# Side-chain replacements in a nanobody against a bacterial carbonic anhydrase

Target, a bacterial carbonic anhydrase: MSHICDAIVVCCIDFRFQKFIRDWTDKNLAGKTFDLVGYAGSTKDLDTILKQIDISVRLHRITRVVLIHHEECGAYGSESTPDRHRNDLFKAKSSILSLNPHLTVDLYYLTLSGEFISVSNP

Starting nanobody (VHH): QVQLVESGGGLVQAGGSLRLSCAASGFTFFLFLMAWFRRAPGKEREFVAAIRLSLGTTFYTDSVKGRFTISRDHAKNTVSLQMNSLRPEDTAVYYCATRLMDANHLYWGQGTRVTVSA

Predicted starting complex, target first:
């Protein structure tokens, strides 16, 4: 049994989305292992999230990062707009790659209906 | 004071090969990652290849897969980039970069110029 896993998944703690996220990982990471970080606002507290990702990079040899923000995030309050979430996801991706350029970083905006909208580079 | 010295750049015709080398010195911690980036004229620096030094795992951007090979030389803290089947689009200044285990940024070399003529 090794300390090797394929990915880290970062999401908000919001209870409304956890089944959607579990279903997504069952489908899209089938046969793979991953670390999981649930933190209010997801990448909103970027410094904290970057520390967690770096642990997975250094110790678990991950090669893929999945960042998930969701619609109507309580940690964002009135600033929980699709544009604000997209901008924060891009900022997080840029920060991750600036130290770990070898990683794949996937960005998603998760709607209240359970749709995972892929956030592409601008 | 981390120092990275690239070598092996030059002029080569399309279809040819070059081997770049990068030696790292001036540090007290193990290197975590060594990587190659490139910057073509008028463009932003882009990732090319990386190696996790203790693990030997390699990573490549899509446009160089199958043509470029990153490897660790027997000399510690030295890596090479074997570039085969070169194309004019590979023309750039190639930079070596490294991450120390606990660093919060990459360290960069001065670059070596690669020119691929038609």
């Amino acid at each position: 049994m090794s300390h090797i896993c394929d990915a880290i998944v970062v999401c908000c703690i919001d209870f409304r989305f956890q089944k959607f996220i579990r279903d997504w990982t069952d489908k899209n990471l089938a046969g793979k292992t991953f670390d999981l970080v649930g933190y209010a606002g997801s990448t909103k507290d970027l410094d904290t999230i970057l520390k967690q990702i770096d642990i997975s990079v250094r110790l678990h040899r991950i090669t893929r990062v999945v960042l998930i923000h969701h619609e109507e995030c309580g940690a964002y309050g009135s600033e929980s707009t699709p544009d604000r979430h997209r901008n924060d996801l891009f900022k997080a991706k840029s920060s991750i790659l600036s130290l770990n350029p070898h990683l794949t970083v996937d960005l998603y905006y998760l709607t209240l209906s359970g749709e995972f909208i892929s956030v592409s580079n601008p | 004071q981390v120092q990275l010295v690239e070598s092996g750049g030059g002029l080569v015709q399309a279809g040819g090969s070059l081997r770049l080398s990068c030696a790292a010195s001036g540090f007290t911690f193990f290197l975590f990652l060594m990587a190659w980036f490139r910057r073509a004229p008028g463009k932003e620096r882009e990732f090319v290849a990386a190696i996790r030094l203790s693990l030997g795992t390699t990573f490549y951007t899509d446009s160089v897969k199958g043509r470029f090979t990153i490897s660790r030389d027997h000399a510690k803290n030295t890596v090479s980039l074997q570039m085969n089947s070169l194309r004019p689009e590979d023309t750039a200044v190639y930079y070596c970069a490294t991450r120390l285990m606990d660093a919060n940024h990459l360290y960069w070399g001065q670059g070596t110029r690669v020119t691929v003529s038609a």

The target site combined helical residues D54, V57, R58, S98 and L99 with loop residues R61, I62, T63, N100, P101 and H102. Binder L33, F37, F47 and L106 gathered around target P101, while binder F32, F59 and R99 covered neighboring parts of the site. Numbering is sequential along each chain and follows no antibody scheme.

All structures and binding effects here were computed, and only experiments could confirm them. Every replacement was in the binder, and each variant was compared with its parent, the best design up to that point.

## 1. R99->K

R99->K in CDR3 was far inferior by the score. The arginine had formed a salt bridge with target D54, hydrogen-bonded to N100 and rested against L99, despite the like charge of target R58 nearby. With lysine, no reliable binding pose emerged. Positive charge alone was apparently no substitute for arginine's broad, hydrogen-bonding guanidinium group.

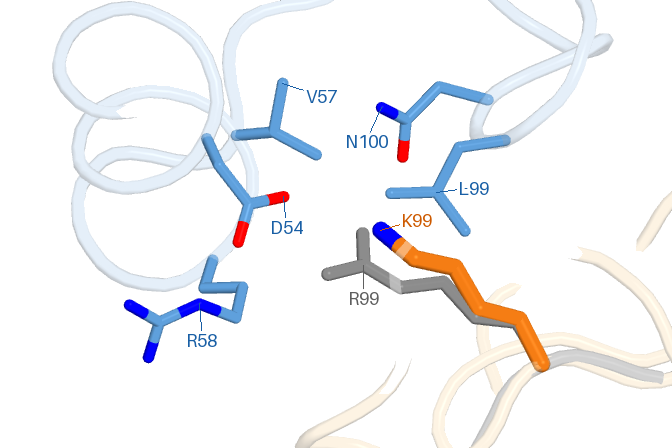
R99->K laid onto the parent's pose, with the old side chain gray, the new one orange and target D54, R58, L99 and N100 blue. Each close-up shows one of several predicted models, with close polar atoms joined by dashes; the discussion ignores those that don't recur across predictions.

## 2. L106->Y

L106->Y in CDR3 was expected to reduce affinity sharply. Leucine had nestled against target L99 and P101, whereas the tyrosine variant could not be placed with confidence. A larger ring with a polar tip may have fitted this nonpolar patch poorly.

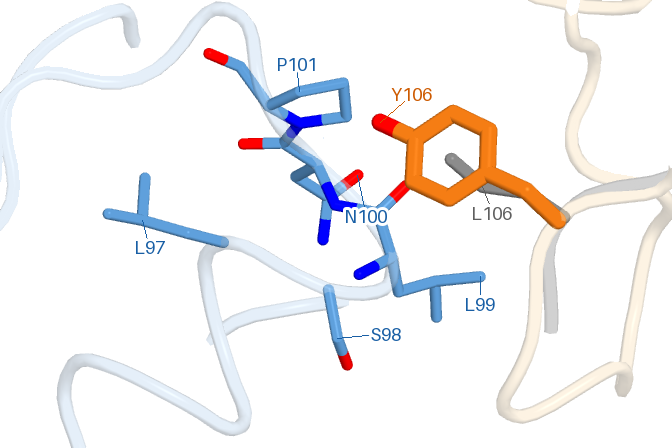
L106->Y laid onto the parent's pose, beside target L99, N100 and P101.

## 3. L33->F + L106->D

By the score, L33->F + L106->D was greatly inferior. Both leucines had touched target P101, with binder L33 also reaching target H102, and the variant's pose was uncertain. Crowding by phenylalanine or the cost of burying aspartate could each have been responsible.

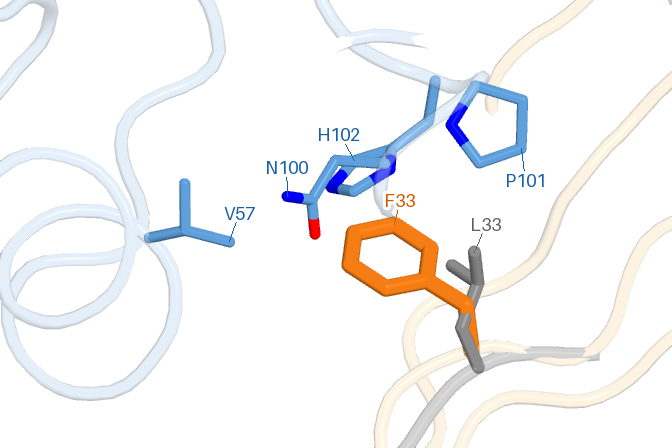
L33->F laid onto the parent's pose, near target V57, P101 and H102.

## 4. F29->S + F30->S

F29->S + F30->S in CDR1 was far superior by the score and became the parent. Neither position made lasting contact with the target before or after, so contacts did not explain the gain. Exchanging two bulky rings for small polar groups may have favored a better loop conformation.

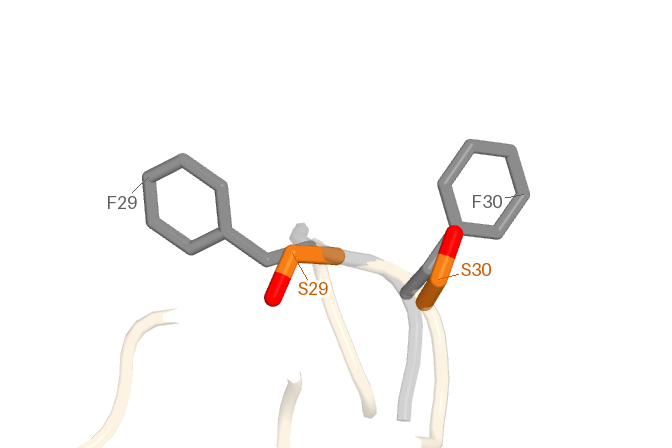
F29->S + F30->S, with no target residue close enough to draw.

## 5. F32->Q + N104->R

A large reduction in affinity was expected from F32->Q + N104->R. Binder F32 had lain against target V57 and R58, while binder N104 only grazed target L99. No dependable pose remained. Losing the ring was a plausible cause, but so was adding positive charge at a site bearing two arginines.

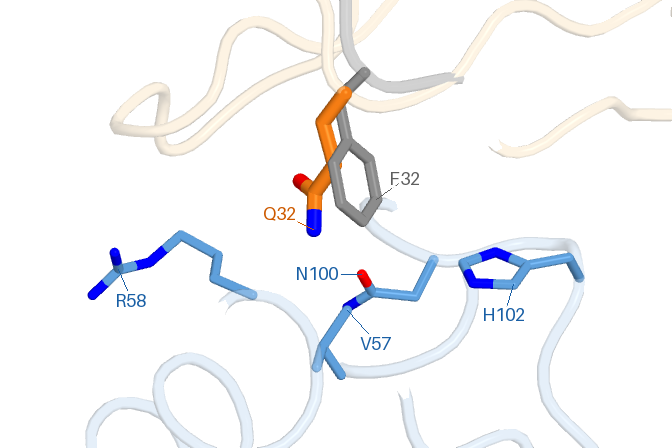
F32->Q with target V57, R58, N100 and H102.

## 6. F59->N + R99->E

F59->N + R99->E was much inferior by the score. It removed the ring covering target T63 and H102 and reversed the charge that had paired with target D54. The binding geometry became uncertain, and either replacement could have contributed.

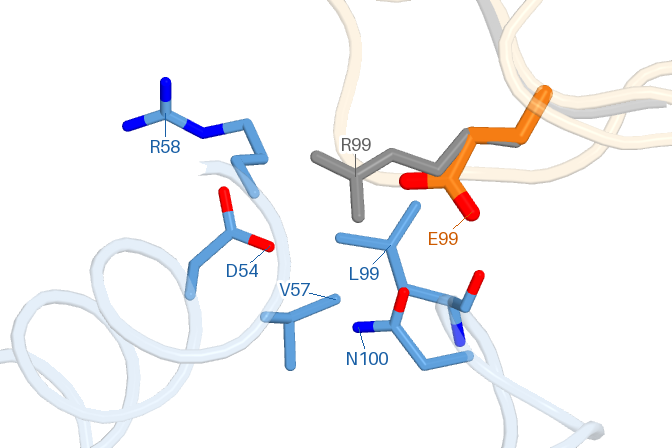
R99->E laid onto the parent's pose, among target D54, R58, L99 and N100.

## 7. F32->E + L55->D + H105->N

F32->E + L55->D + H105->N was expected to reduce affinity greatly. Binder E32 gained a salt bridge to target R58 but lost the ring's contact with V57, and binder D55 exchanged packing against target R61 for a salt bridge. Position 105 still just brushed target L99, while binder M101 and A103 gained backbone hydrogen bonds to target R58. Charged groups must shed water to pair, so the new bonds may not have repaid the lost nonpolar contact.

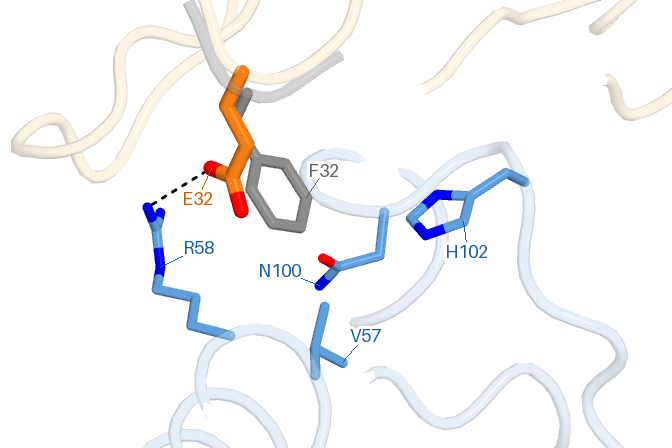
F32->E beside target V57, R58, N100 and H102.

## 8. L31->I

L31->I in CDR1 left expected affinity essentially unchanged, and the parent was kept. Neither isomer engaged the target steadily, consistent with a neutral exchange.

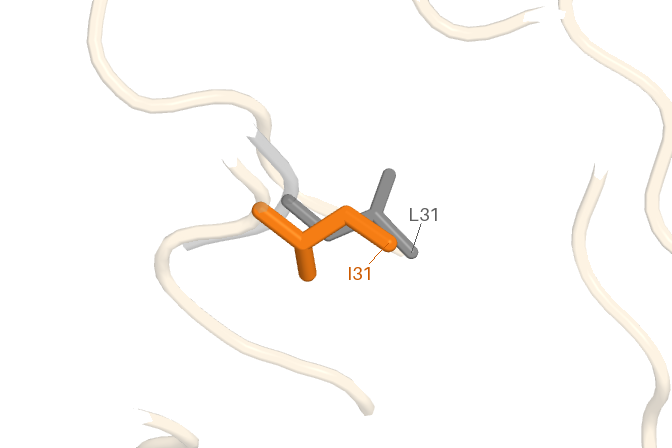
L31->I, with no target residue within drawing range.

## 9. F59->L + N104->R

The score put F59->L + N104->R far below the parent. Binder F59 had covered target T63 and H102, and binder N104 had skimmed target L99, but this variant had no trustworthy pose. Leucine may have been a poor substitute for a flat ring. However, N104->R also appeared in variant 5 and could have accounted for both losses.

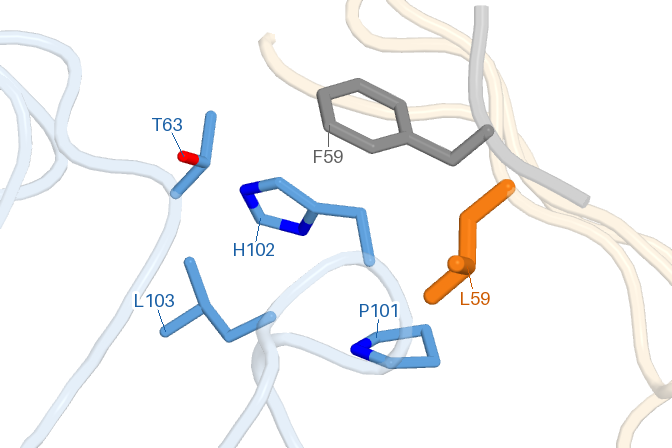
F59->L with target T63, P101, H102 and L103.

## 10. R52->L

R52->L in CDR2 was expected to enhance affinity and was carried forward. The arginine had sat near the like charge of target R61, whereas leucine leaned on target H102. Target R61 also gained packing from binder F32 and a hydrogen bond from binder S54. Reduced repulsion and added contact probably helped in this particular background.

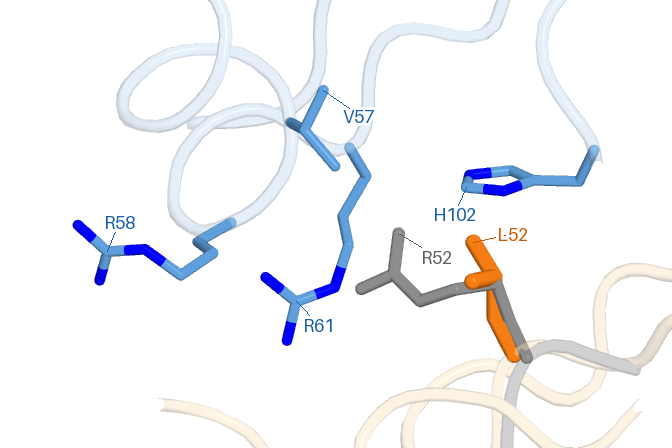
R52->L near target V57, R58, R61 and H102.

## 11. L52->R + L55->E + M101->E

L52->R + L55->E + M101->E was superior by the score and became the parent. The restored arginine gave up contact with target H102 and again faced the charge of target R61, but now packed against that residue and hydrogen-bonded to its backbone. Binder E55 only grazed R61, where leucine had packed, and binder F32 lost its R61 contact. Binder M101 had brushed target R58 and R61, while E101 brushed only R58.

This design differed from variant 4 only by the two glutamates, so together they were beneficial. They may have offset the cluster of positive charges without forming salt bridges.

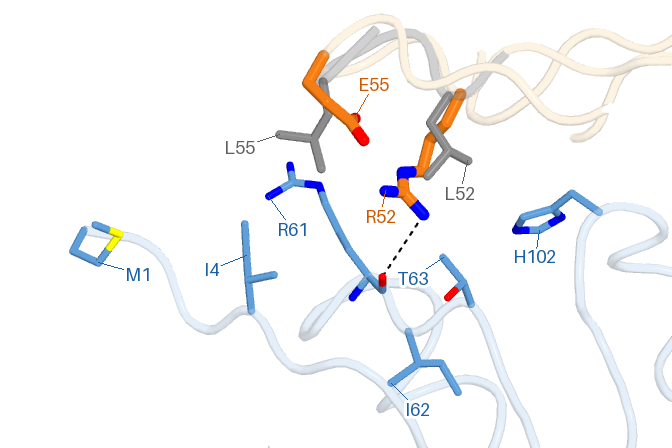
L52->R + L55->E with target R61, I62, T63 and H102.

## 12. R52->L

In the new parent, R52->L was expected to reduce affinity. Leucine regained target H102 but gave up the backbone hydrogen bond and packing at target R61. Binder F32 also lost contact with target R58, as did binder L33 with target P101. The contrast with variant 10 suggested that arginine was worth keeping once it engaged R61 with the glutamates present.

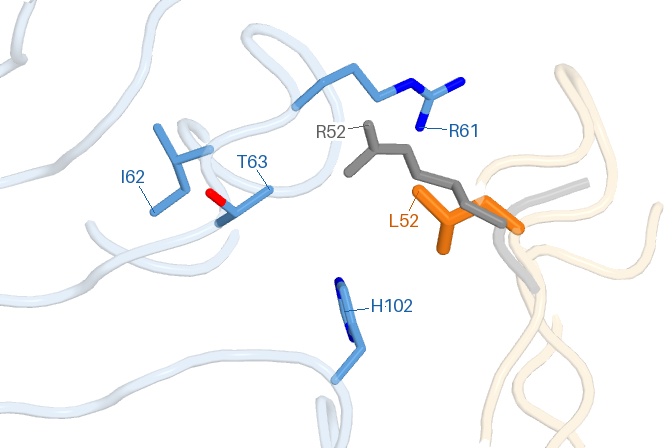
R52->L beside target R61, I62, T63 and H102.

## 13. F59->P

F59->P in CDR2 proved far inferior by the score. Proline kept contact with target H102 but no longer reached T63. The aromatic ring probably mattered for spanning both, although proline could also have distorted the backbone.

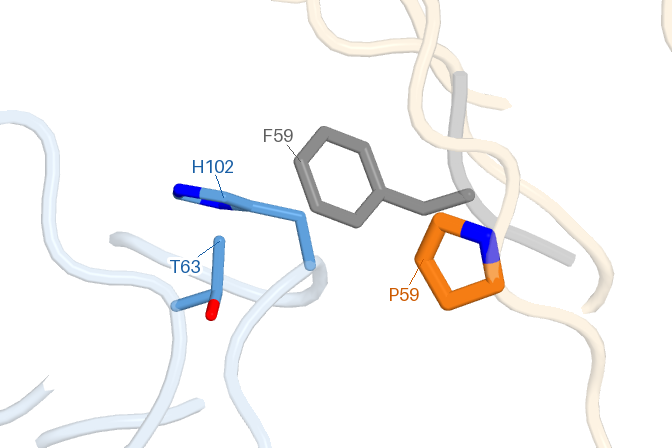
F59->P with target T63 and H102.

## 14. E101->K

E101->K in CDR3 was about level with the parent by the score and was not retained. Both side chains made only glancing contact with target R58. Tolerance of a charge reversal argued against an important electrostatic role for binder E101.

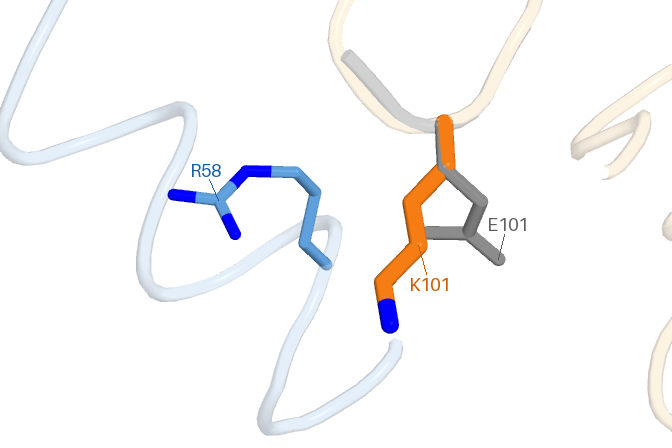
E101->K near target R58.

## 15. E101->T

No appreciable change in affinity was expected from E101->T, and glutamate stayed. Threonine likewise just skimmed target R58, suggesting a permissive position at the rim of the interface.

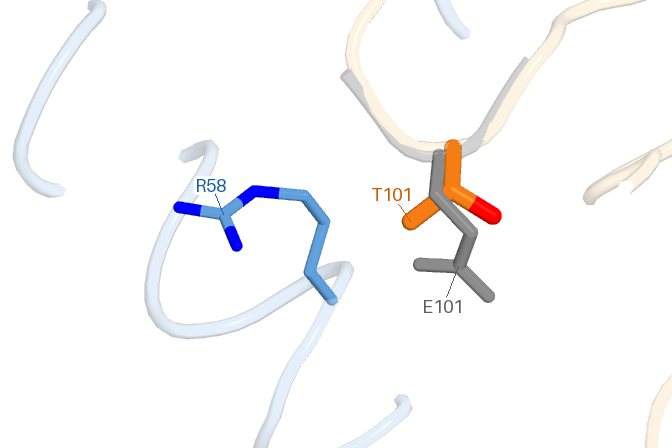
E101->T near target R58.

## 16. S54->Y + R99->W

S54->Y + R99->W was expected to reduce affinity severely. Binder S54 had hydrogen-bonded to target R61, and binder R99 had engaged target D54, R58, L99 and N100. With two bulky rings in their place, no credible pose was found. The loss matched other replacements of R99, though tyrosine's share was unknown.

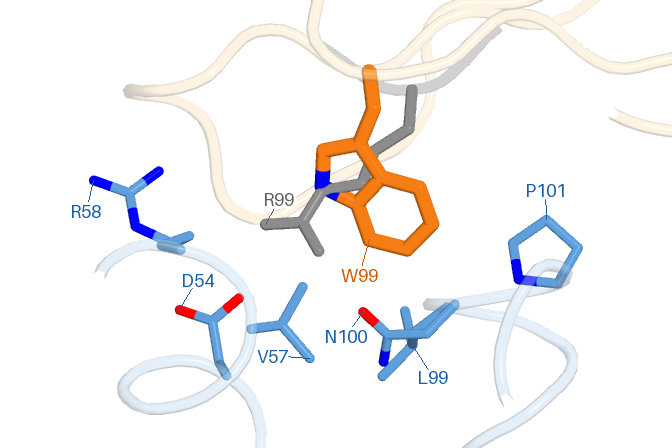
R99->W laid onto the parent's pose, among target D54, R58, L99 and N100.

## 17. A103->F

A103->F in CDR3 was greatly inferior by the score. Alanine had lightly touched target L99, phenylalanine made no stable contact, and binder L106 lost its hold on target P101. The added bulk may have shifted the loop.

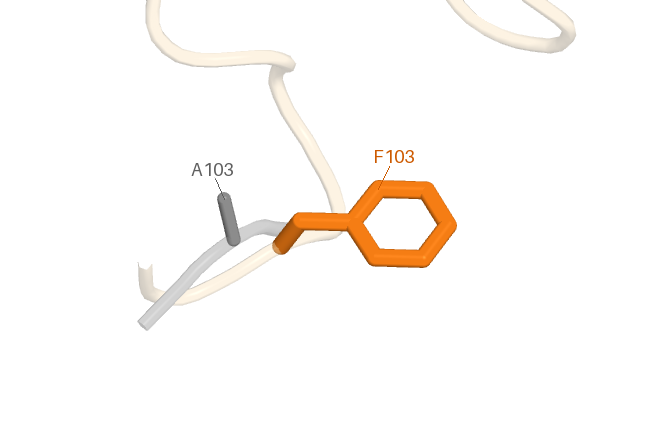
A103->F, with no target residue near enough to draw.

## The resulting design and what the target favored

Variant 11 was the best overall, far superior to the start by the score and with a confidently predicted interface. It carried F29->S + F30->S + L55->E + M101->E.

Final nanobody: QVQLVESGGGLVQAGGSLRLSCAASGFTSSLFLMAWFRRAPGKEREFVAAIRLSEGTTFYTDSVKGRFTISRDHAKNTVSLQMNSLRPEDTAVYYCATRLEDANHLYWGQGTRVTVSA

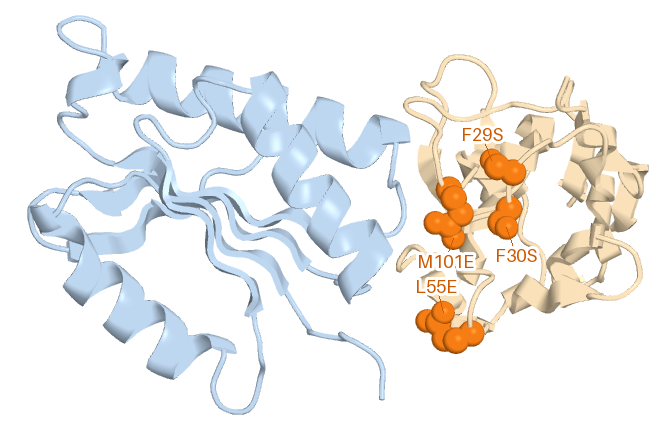
The whole final complex, with the target pale blue, the binder pale orange and the side chains that differ from the start as orange spheres.

The predictions favored a nonpolar cradle of binder L33, F37, F47 and L106 around target P101, although the two framework rings were never varied. Aromatic side chains flanked it, with binder F32 on target V57 and R58 and binder F59 on target T63 and H102. Binder position 99 called for arginine to link target D54 and N100, and even lysine fell short. Binder R52 and S54 hydrogen-bonded to target R61, with arginine preferred over leucine only in the background carrying E55 and E101.

Outside this core, the predictions favored serines over phenylalanines at binder positions 29 and 30, taken together, and tolerated either charge at 101. They disfavored large rings at 103 or 106, proline at 59, and combinations that replaced nonpolar contact residues with polar ones, even when new salt bridges formed.